The target is a bacterial PreQ(1) synthase.

Target sequence: MAKWSETNMLKSIKNPTNEAYEIKLHAPEITFIGASEQPDFATANILFYPNDKVVELKSLKQYFYQFRETHISYERIINTVYDDLMETYSPKRIRIVMKFNVRGGITSELTIDSDWGVRGGKEEFKDWL

Starting binder sequence: GLRRRRRRRYVIEVQYKPGDRWLPAGPTRGYYTYAEAKRDAKAVAAELREEYGQPVRPRVRRV

This is the structural model for those sequences.
Amino acid sequence: MAKWSETNMLKSIKNPTNEAYEIKLHAPEITFIGASEQPDFATANILFYPNDKVVELKSLKQYFYQFRETHISYERIINTVYDDLMETYSPKRIRIVMKFNVRGGITSELTIDSDWGVRGGKEEFKDWL
Amino acid sequence: GLRRRRRRRYVIEVQYKPGDRWLPAGPTRGYYTYAEAKRDAKAVAAELREEYGQPVRPRVRRV
């Protein structure tokens, strides 16, 4: 299996409570090298329901910055980010939405959720972000 | 024991067509050994071939 990132850049802070709460993170500009050999851009919105660990934000910034020199597809980058966040933080649930810049008149928005079944299974993956 | 220097000297790159730019791929920080880099370069190229349905050439570059 190919490696697309350095996962160990991500640092954790101990979650100070057992009470459930939601963390919303907005990464306004993630740069990478897309199919056009030119810099490409995405925004990411992350809904994070912490377990024992919460994200240390400086390390998350550095983690996203690593992709600026990586040739990687839209589908690959969101799955790489998802796997790395799941591996590092083991959240109760995470939802990631990445919106990519226009290419050829088309805008792409990709979503991963760790628990699609929470929506009753039959309703598929409603976009409620 | 003696500790080795922690320098990653190998990066991986891919090329789609002869004459095209070589594009950096995989982890930005690179690899400690040629063997690791070569294995991952082959894997990255294989994944890109599958994704784009076209030939992809891998290489390892020493930095």

All structures and binding effects here are computed estimates that only experiments could confirm.

## Design 1: positions 27, 47 and 52

The binder changes are P to D at position 27, E to F at 47 and Y to H at 52. In a loop, P27 rests on target K3, S5 and E6. In the binder's helix, E47 hydrogen-bonds to target W4 and the A2 backbone and forms a salt bridge with R76, while Y52 touches target A35.

With these in place, the binder is predicted to underperform the running best, so far the starting design. No reliable pose emerges. Phenylalanine cannot make the polar bonds of E47, and D27 may repel target E6.

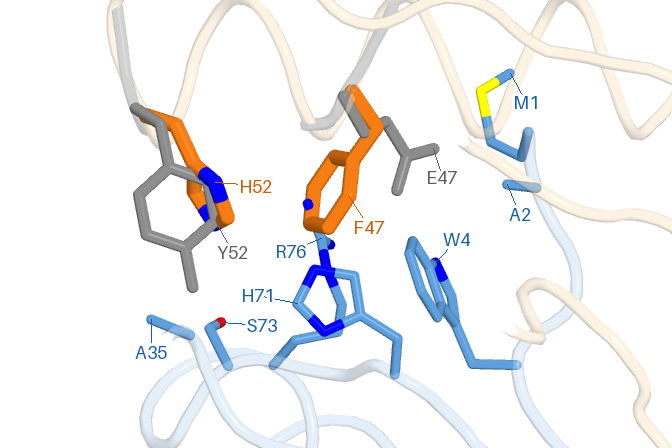
E to F at 47 and Y to H at 52, laid onto the earlier pose near target W4, A35 and R76, with old side chains gray, new ones orange and target residues blue. The close-ups each come from a single predicted structure, whose polar contacts are dashed; some don't hold up in repeat predictions, and the text doesn't count them.

## Design 2: positions 23 and 47

Next come L to Y at position 23 and E to D at 47. Loop residue L23 lies against target E37 and H71, and E47 links target A2, W4 and R76.

Predicted binding is worse than that of the running best, and the binder's placement is uncertain. Aspartate keeps the charge, so the bulky tyrosine may be the greater disturbance.

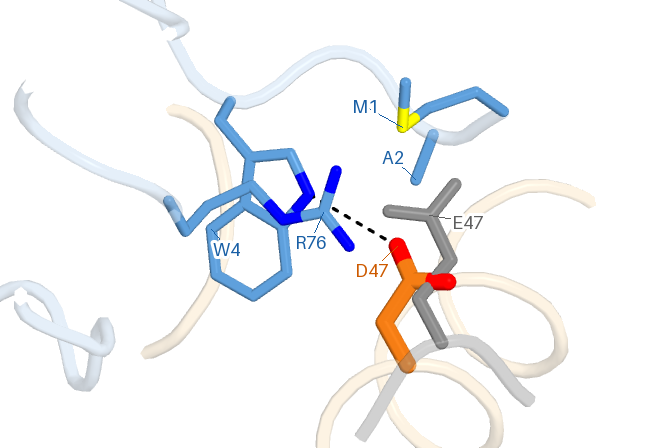
E to D at 47, with target A2, W4 and R76.

## Design 3: positions 26 and 28

The loop takes G to Y at position 26 and T to L at 28. G26 grazes target K3, W4 and T70. T28 hydrogen-bonds to the target's Q66 backbone and touches E69.

This form is expected to grip the target less tightly, and has no dependable pose. Tyrosine may not fit where glycine sat, and leucine lacks threonine's hydroxyl.

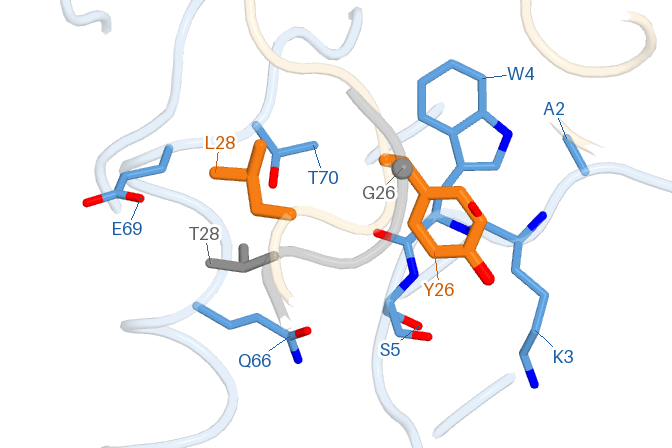
G to Y at 26 and T to L at 28, laid onto the earlier pose near target W4, Q66 and E69.

## Design 4: positions 44 and 51

The helix takes V to L at position 44 and E to S at 51. V44 sits against target A2 and W4, while E51 hydrogen-bonds to target S73 and pairs with R76.

In the model, the binder appears to underperform the running best and finds no clear placement. Leucine could crowd target W4, and serine gives up the salt bridge.

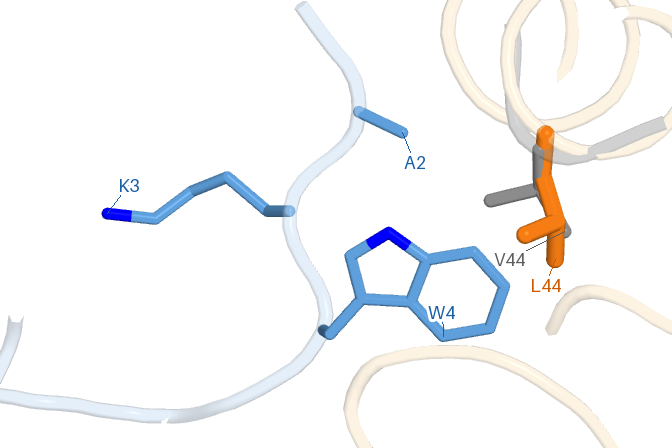
V to L at 44, laid onto the earlier pose near target A2, K3 and W4.

## Design 5: positions 43 and 44

Here the changes are A to E at position 43 and V to P at 44. Both old residues touch target A2, and V44 also meets W4.

Computed binding is worse than that of the running best, with the pose unresolved. Proline lacks the backbone NH that a helix needs and may distort this one, though the glutamate could contribute.

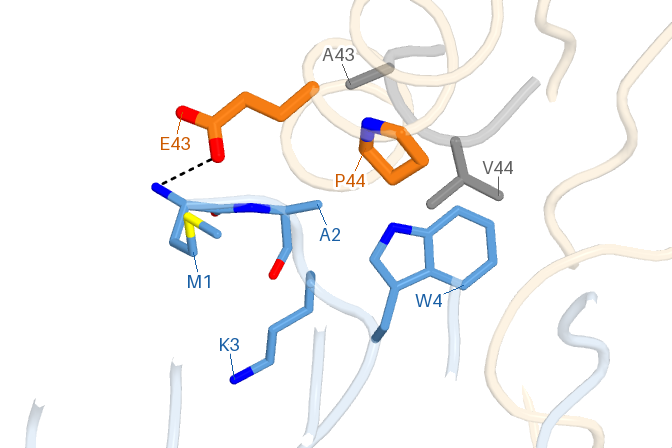
A to E at 43 and V to P at 44, with target M1 to W4.

## Design 6: positions 16, 48 and 52

This design has Y to H at position 16, L to F at 48 and Y to A at 52. Loop residue Y16 leans on target H71 and hydrogen-bonds to it. In the helix, L48 meets target W4 and Y52 meets A35.

This form is predicted to hold the target less tightly, and cannot be placed with confidence. Phenylalanine may be too large beside target W4, while the other changes remove contact surface.

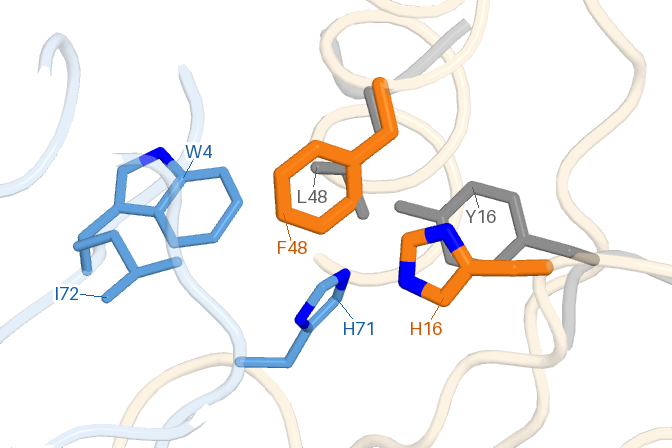
L to F at 48 and Y to H at 16, laid onto the earlier pose near target W4 and H71.

## Design 7: positions 24 and 28

The loop takes P to R at position 24 and T to S at 28. P24 touches target I33 and E69 and shares a backbone hydrogen bond with H71. T28 bonds to the target's Q66 backbone and touches E69.

With these in place, the binder is predicted to outbind the running best, and both changes carry forward. R24 forms a salt bridge with target E69, both hydrogen bonds survive, and binder A25 now touches target W4. The charge pair may help, as may relieving the loop of a rigid proline.

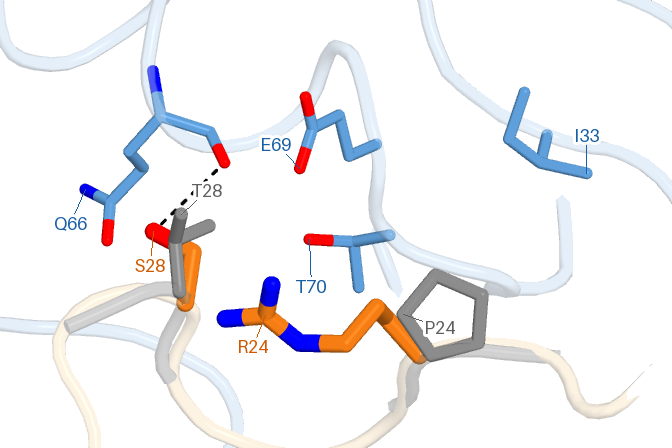
P to R at 24 and T to S at 28, with target I33, Q66 and E69.

## Design 8: positions 23 and 47

The changes are L to M at position 23 and E to H at 47. L23 covers target E37 and H71, and E47 engages target A2, W4 and R76.

Modelled binding is worse than that of the running best, without a trustworthy pose. Histidine offers target R76 no negative charge, and flexible methionine may fit less well than leucine.

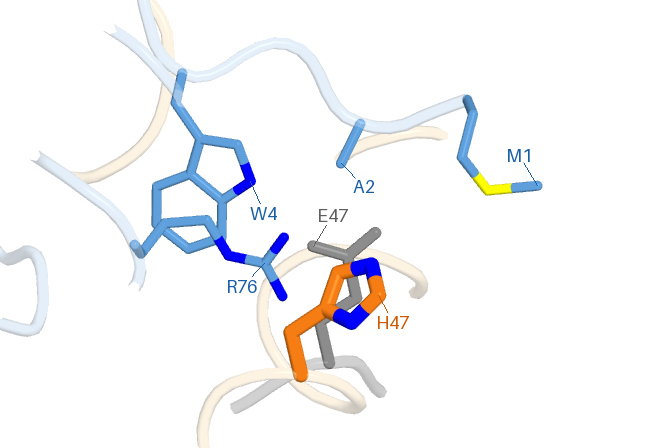
E to H at 47, with target A2, W4 and R76.

## Design 9: positions 29 and 47

Now R to Q at position 29 accompanies E to D at 47. Loop residue R29 lies on target E6 and M9, and E47 bonds to target A2, W4 and R76.

This form is expected to grip the target more tightly and becomes the running best. D47 retains all the glutamate's interactions, while Q29 keeps only target E6. The contacts do not explain the gain, but they make tyrosine the likelier problem in design 2.

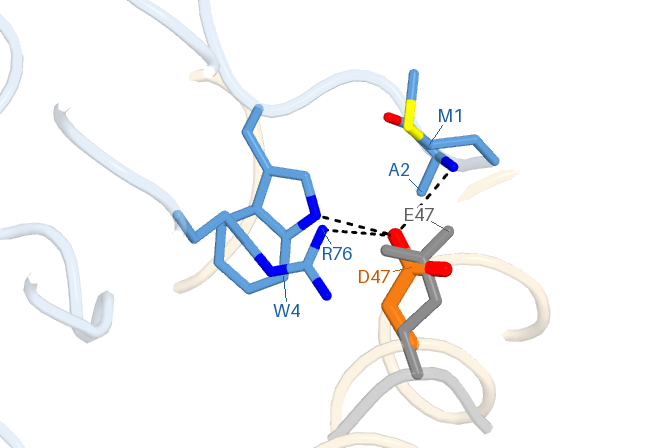
E to D at 47, with target M1, A2, W4 and R76.

## Design 10: positions 8, 25 and 52

The changes are R to M at position 8, A to P at 25 and Y to H at 52. Loop residue R8 forms a salt bridge with target E6, A25 touches target W4, and Y52 skims target A35, H71 and S73.

With these in place, the binder is predicted to fall far below the running best. P25 still meets target W4, but M8 and H52 make no lasting contact. R24 loses target E69, and D47 its bond to target A2. Removing the charge at 8 and stiffening the loop may both cost binding.

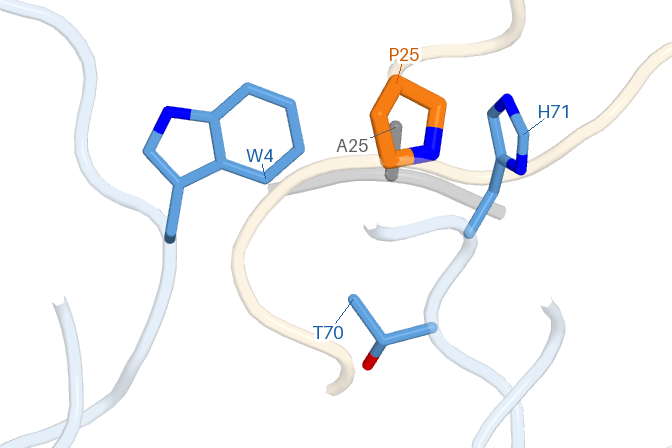
A to P at 25, with target W4, T70 and H71.

## Design 11: positions 25 and 51

This design has A to G at position 25 and E to A at 51. A25 touches target W4. E51 bonds to target S73 and R76 but also lies near the like-charged E75.

Predicted binding is on par with that of the running best, which stays. Both new residues only brush the target, and R24 and D47 lose polar bonds. New packing of Y52 on target H71 and S73, and relief from E75, may compensate.

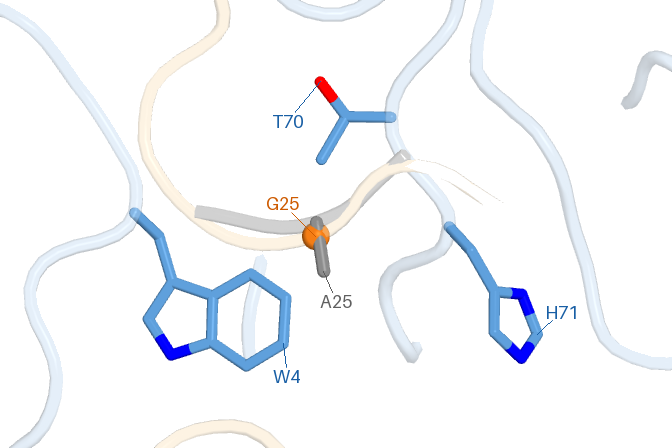
A to G at 25, with target W4, T70 and H71.

## Design 12: positions 27, 43 and 51

The changes are P to N at position 27, A to M at 43 and E to K at 51. P27 rests on target K3, W4 and S5, A43 on target A2, and E51 bonds to target S73 and R76.

This form is computed to grip about as tightly, so the running best stands. N27 hydrogen-bonds to target K3, S5 and E6, M43 reaches target M1, and K51 pairs with target E75. Losses at binder R24, A25 and V44 may offset these gains.

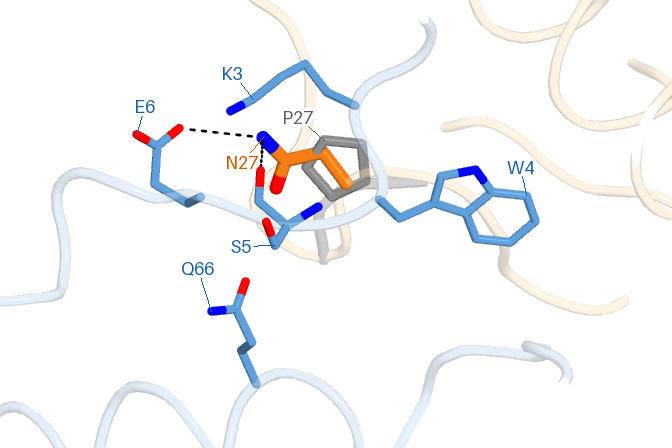
P to N at 27, with target K3 to E6 and Q66.

## Design 13: positions 27 and 29

The loop takes P to L at position 27 and Q to L at 29. P27 lies along target K3 to S5, and Q29 touches target E6.

With these in place, the binder is predicted to outbind the running best and replaces it. L27 packs against target K3, S5 and E6 and, having the NH that proline lacks, makes a backbone bond with K3. L29 spreads over target E6, M9 and Q66. The added nonpolar cover probably outweighs the contacts that V44 and D47 lose with target A2.

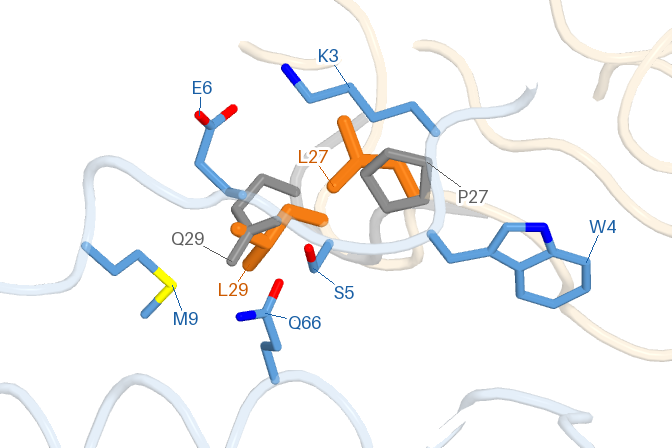
P to L at 27 and Q to L at 29, with target K3 to E6, M9 and Q66.

## Design 14: positions 16 and 48

Next are Y to F at position 16 and L to V at 48. Y16 packs against and hydrogen-bonds to target H71, and L48 touches target W4.

Expected binding is on par with that of the running best, which is kept. F16 only grazes target H71, V48 still meets target W4, and V44 and D47 regain target A2. The tyrosine hydroxyl seems dispensable in this combination.

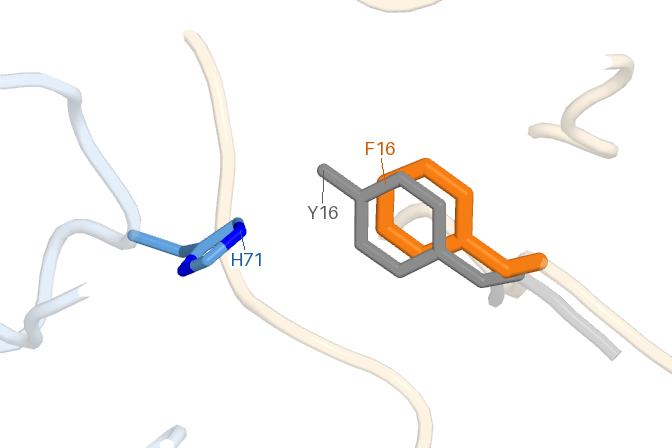
Y to F at 16, with target H71.

## Design 15: positions 25, 40 and 44

The changes are A to V at position 25, D to Q at 40 and V to A at 44. A25 and V44 both touch target W4. Helix residue D40 contacts target A2 and K3 and bonds to the K3 backbone.

This form is predicted to grip more tightly and becomes the running best. V25 spans target W4 and H71, A44 still meets W4, and Q40 keeps the K3 bond. D47 again bonds to target A2, although R24 loses its salt bridge and L27 its backbone bond. More bulk in the loop and less on the helix may seat W4 better.

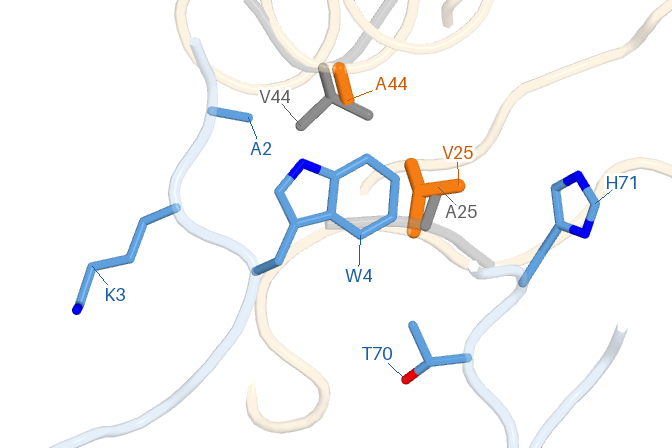
A to V at 25 and V to A at 44, with target A2, W4 and H71.

## Design 16: positions 43 and 51

The helix takes A to E at position 43 and E to K at 51. A43 touches target A2, and E51 bonds to target S73 and R76.

In the model, the binder falls well short of the running best. E43 bonds to the backbone of target M1 and A2, but D47 loses both residues. K51 trades its old partners for target E75. Since that lysine was tolerated in design 12, E43 competing with D47 is a plausible cause.

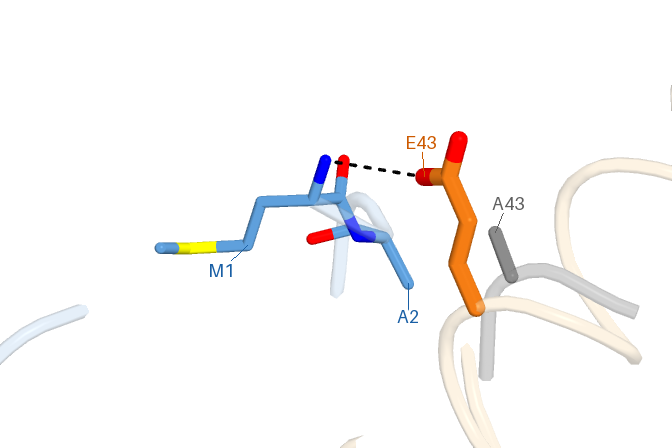
A to E at 43, with target M1 and A2.

## Design 17: positions 25 and 48

Here V to M at position 25 joins L to H at 48. V25 touches target W4 and H71, and L48 touches W4.

Predicted binding is much worse than that of the running best. M25 keeps both neighbours and R24 regains target E69, but H48 makes no stable contact. A44 leaves target W4, and L29 leaves target E6 and M9. Polar histidine probably covers the tryptophan poorly, and the longer methionine may shift the loop.

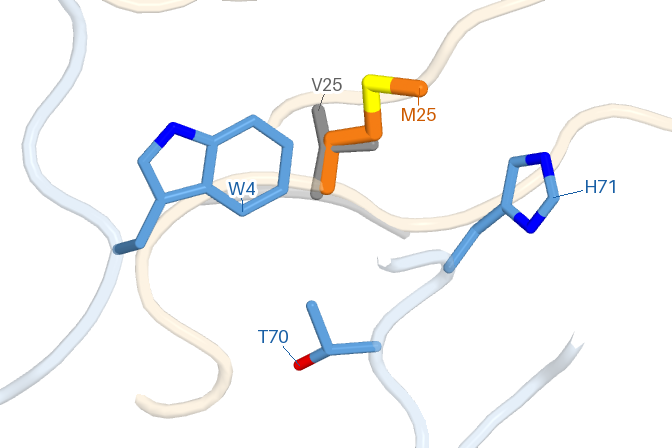
V to M at 25, with target W4, T70 and H71.

## Design 18: positions 23 and 29

The loop takes L to G at both position 23 and position 29. L23 lies on target E37 and H71, and L29 on target E6 and M9.

This form is expected to grip less tightly. The glycines merely skim target H71 and E6, and Y16 shifts its packing from target H71 to E37. Lost nonpolar surface and a looser loop are the likely reasons.

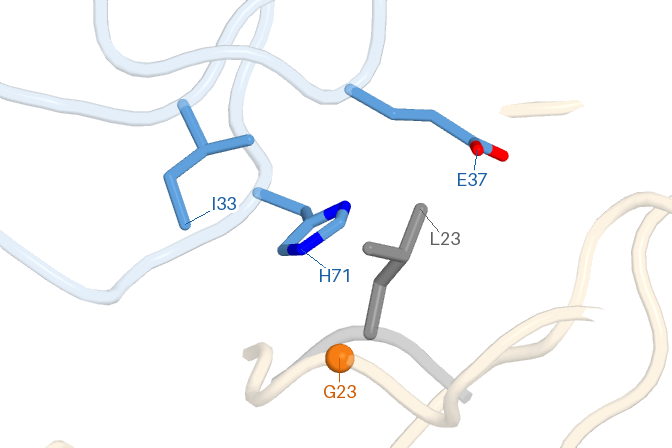
L to G at 23, with target I33, E37 and H71.

## What the target wants

The overall best is design 15, which includes the changes from designs 7, 9 and 13. It has a confidently modelled interface and is predicted to bind far better than the start.

Final sequence: GLRRRRRRRYVIEVQYKPGDRWLRVGLSLGYYTYAEAKRQAKAAAADLREEYGQPVRPRVRRV

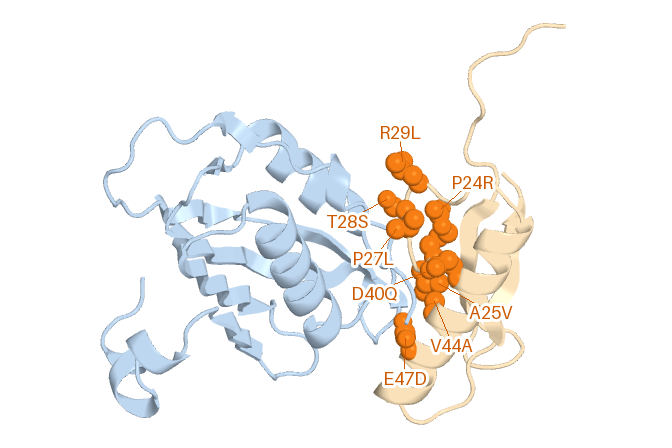
The final complex, with the target pale blue, the binder pale orange and side chains that differ from the start as orange spheres.

Because changes came in groups, preferences at single positions are inferences. The predictions favor compact nonpolar side chains around target W4: valine at binder position 25, alanine at 44, and leucine or valine at 48. They favor leucine at 23 against target E37 and H71, and at 27 and 29 along the target's stretch from K3 to M9.

Among polar contacts, they favor an acid at binder position 47 to join target A2, W4 and R76, and a small hydroxyl side chain at 28 for the target's Q66 backbone. Binder Q40 bonds to the target's K3 backbone, R8 pairs with target E6, and R24 holds target H71 through its backbone. The bonds from binder Y16 and E51 seem more negotiable.

The predictions argue against bulk at binder positions 26, 44 and 48, histidine at 48, proline at 25 or 44, and acids at 27 or 43, as well as removing the charge at 47 or the leucine at 23.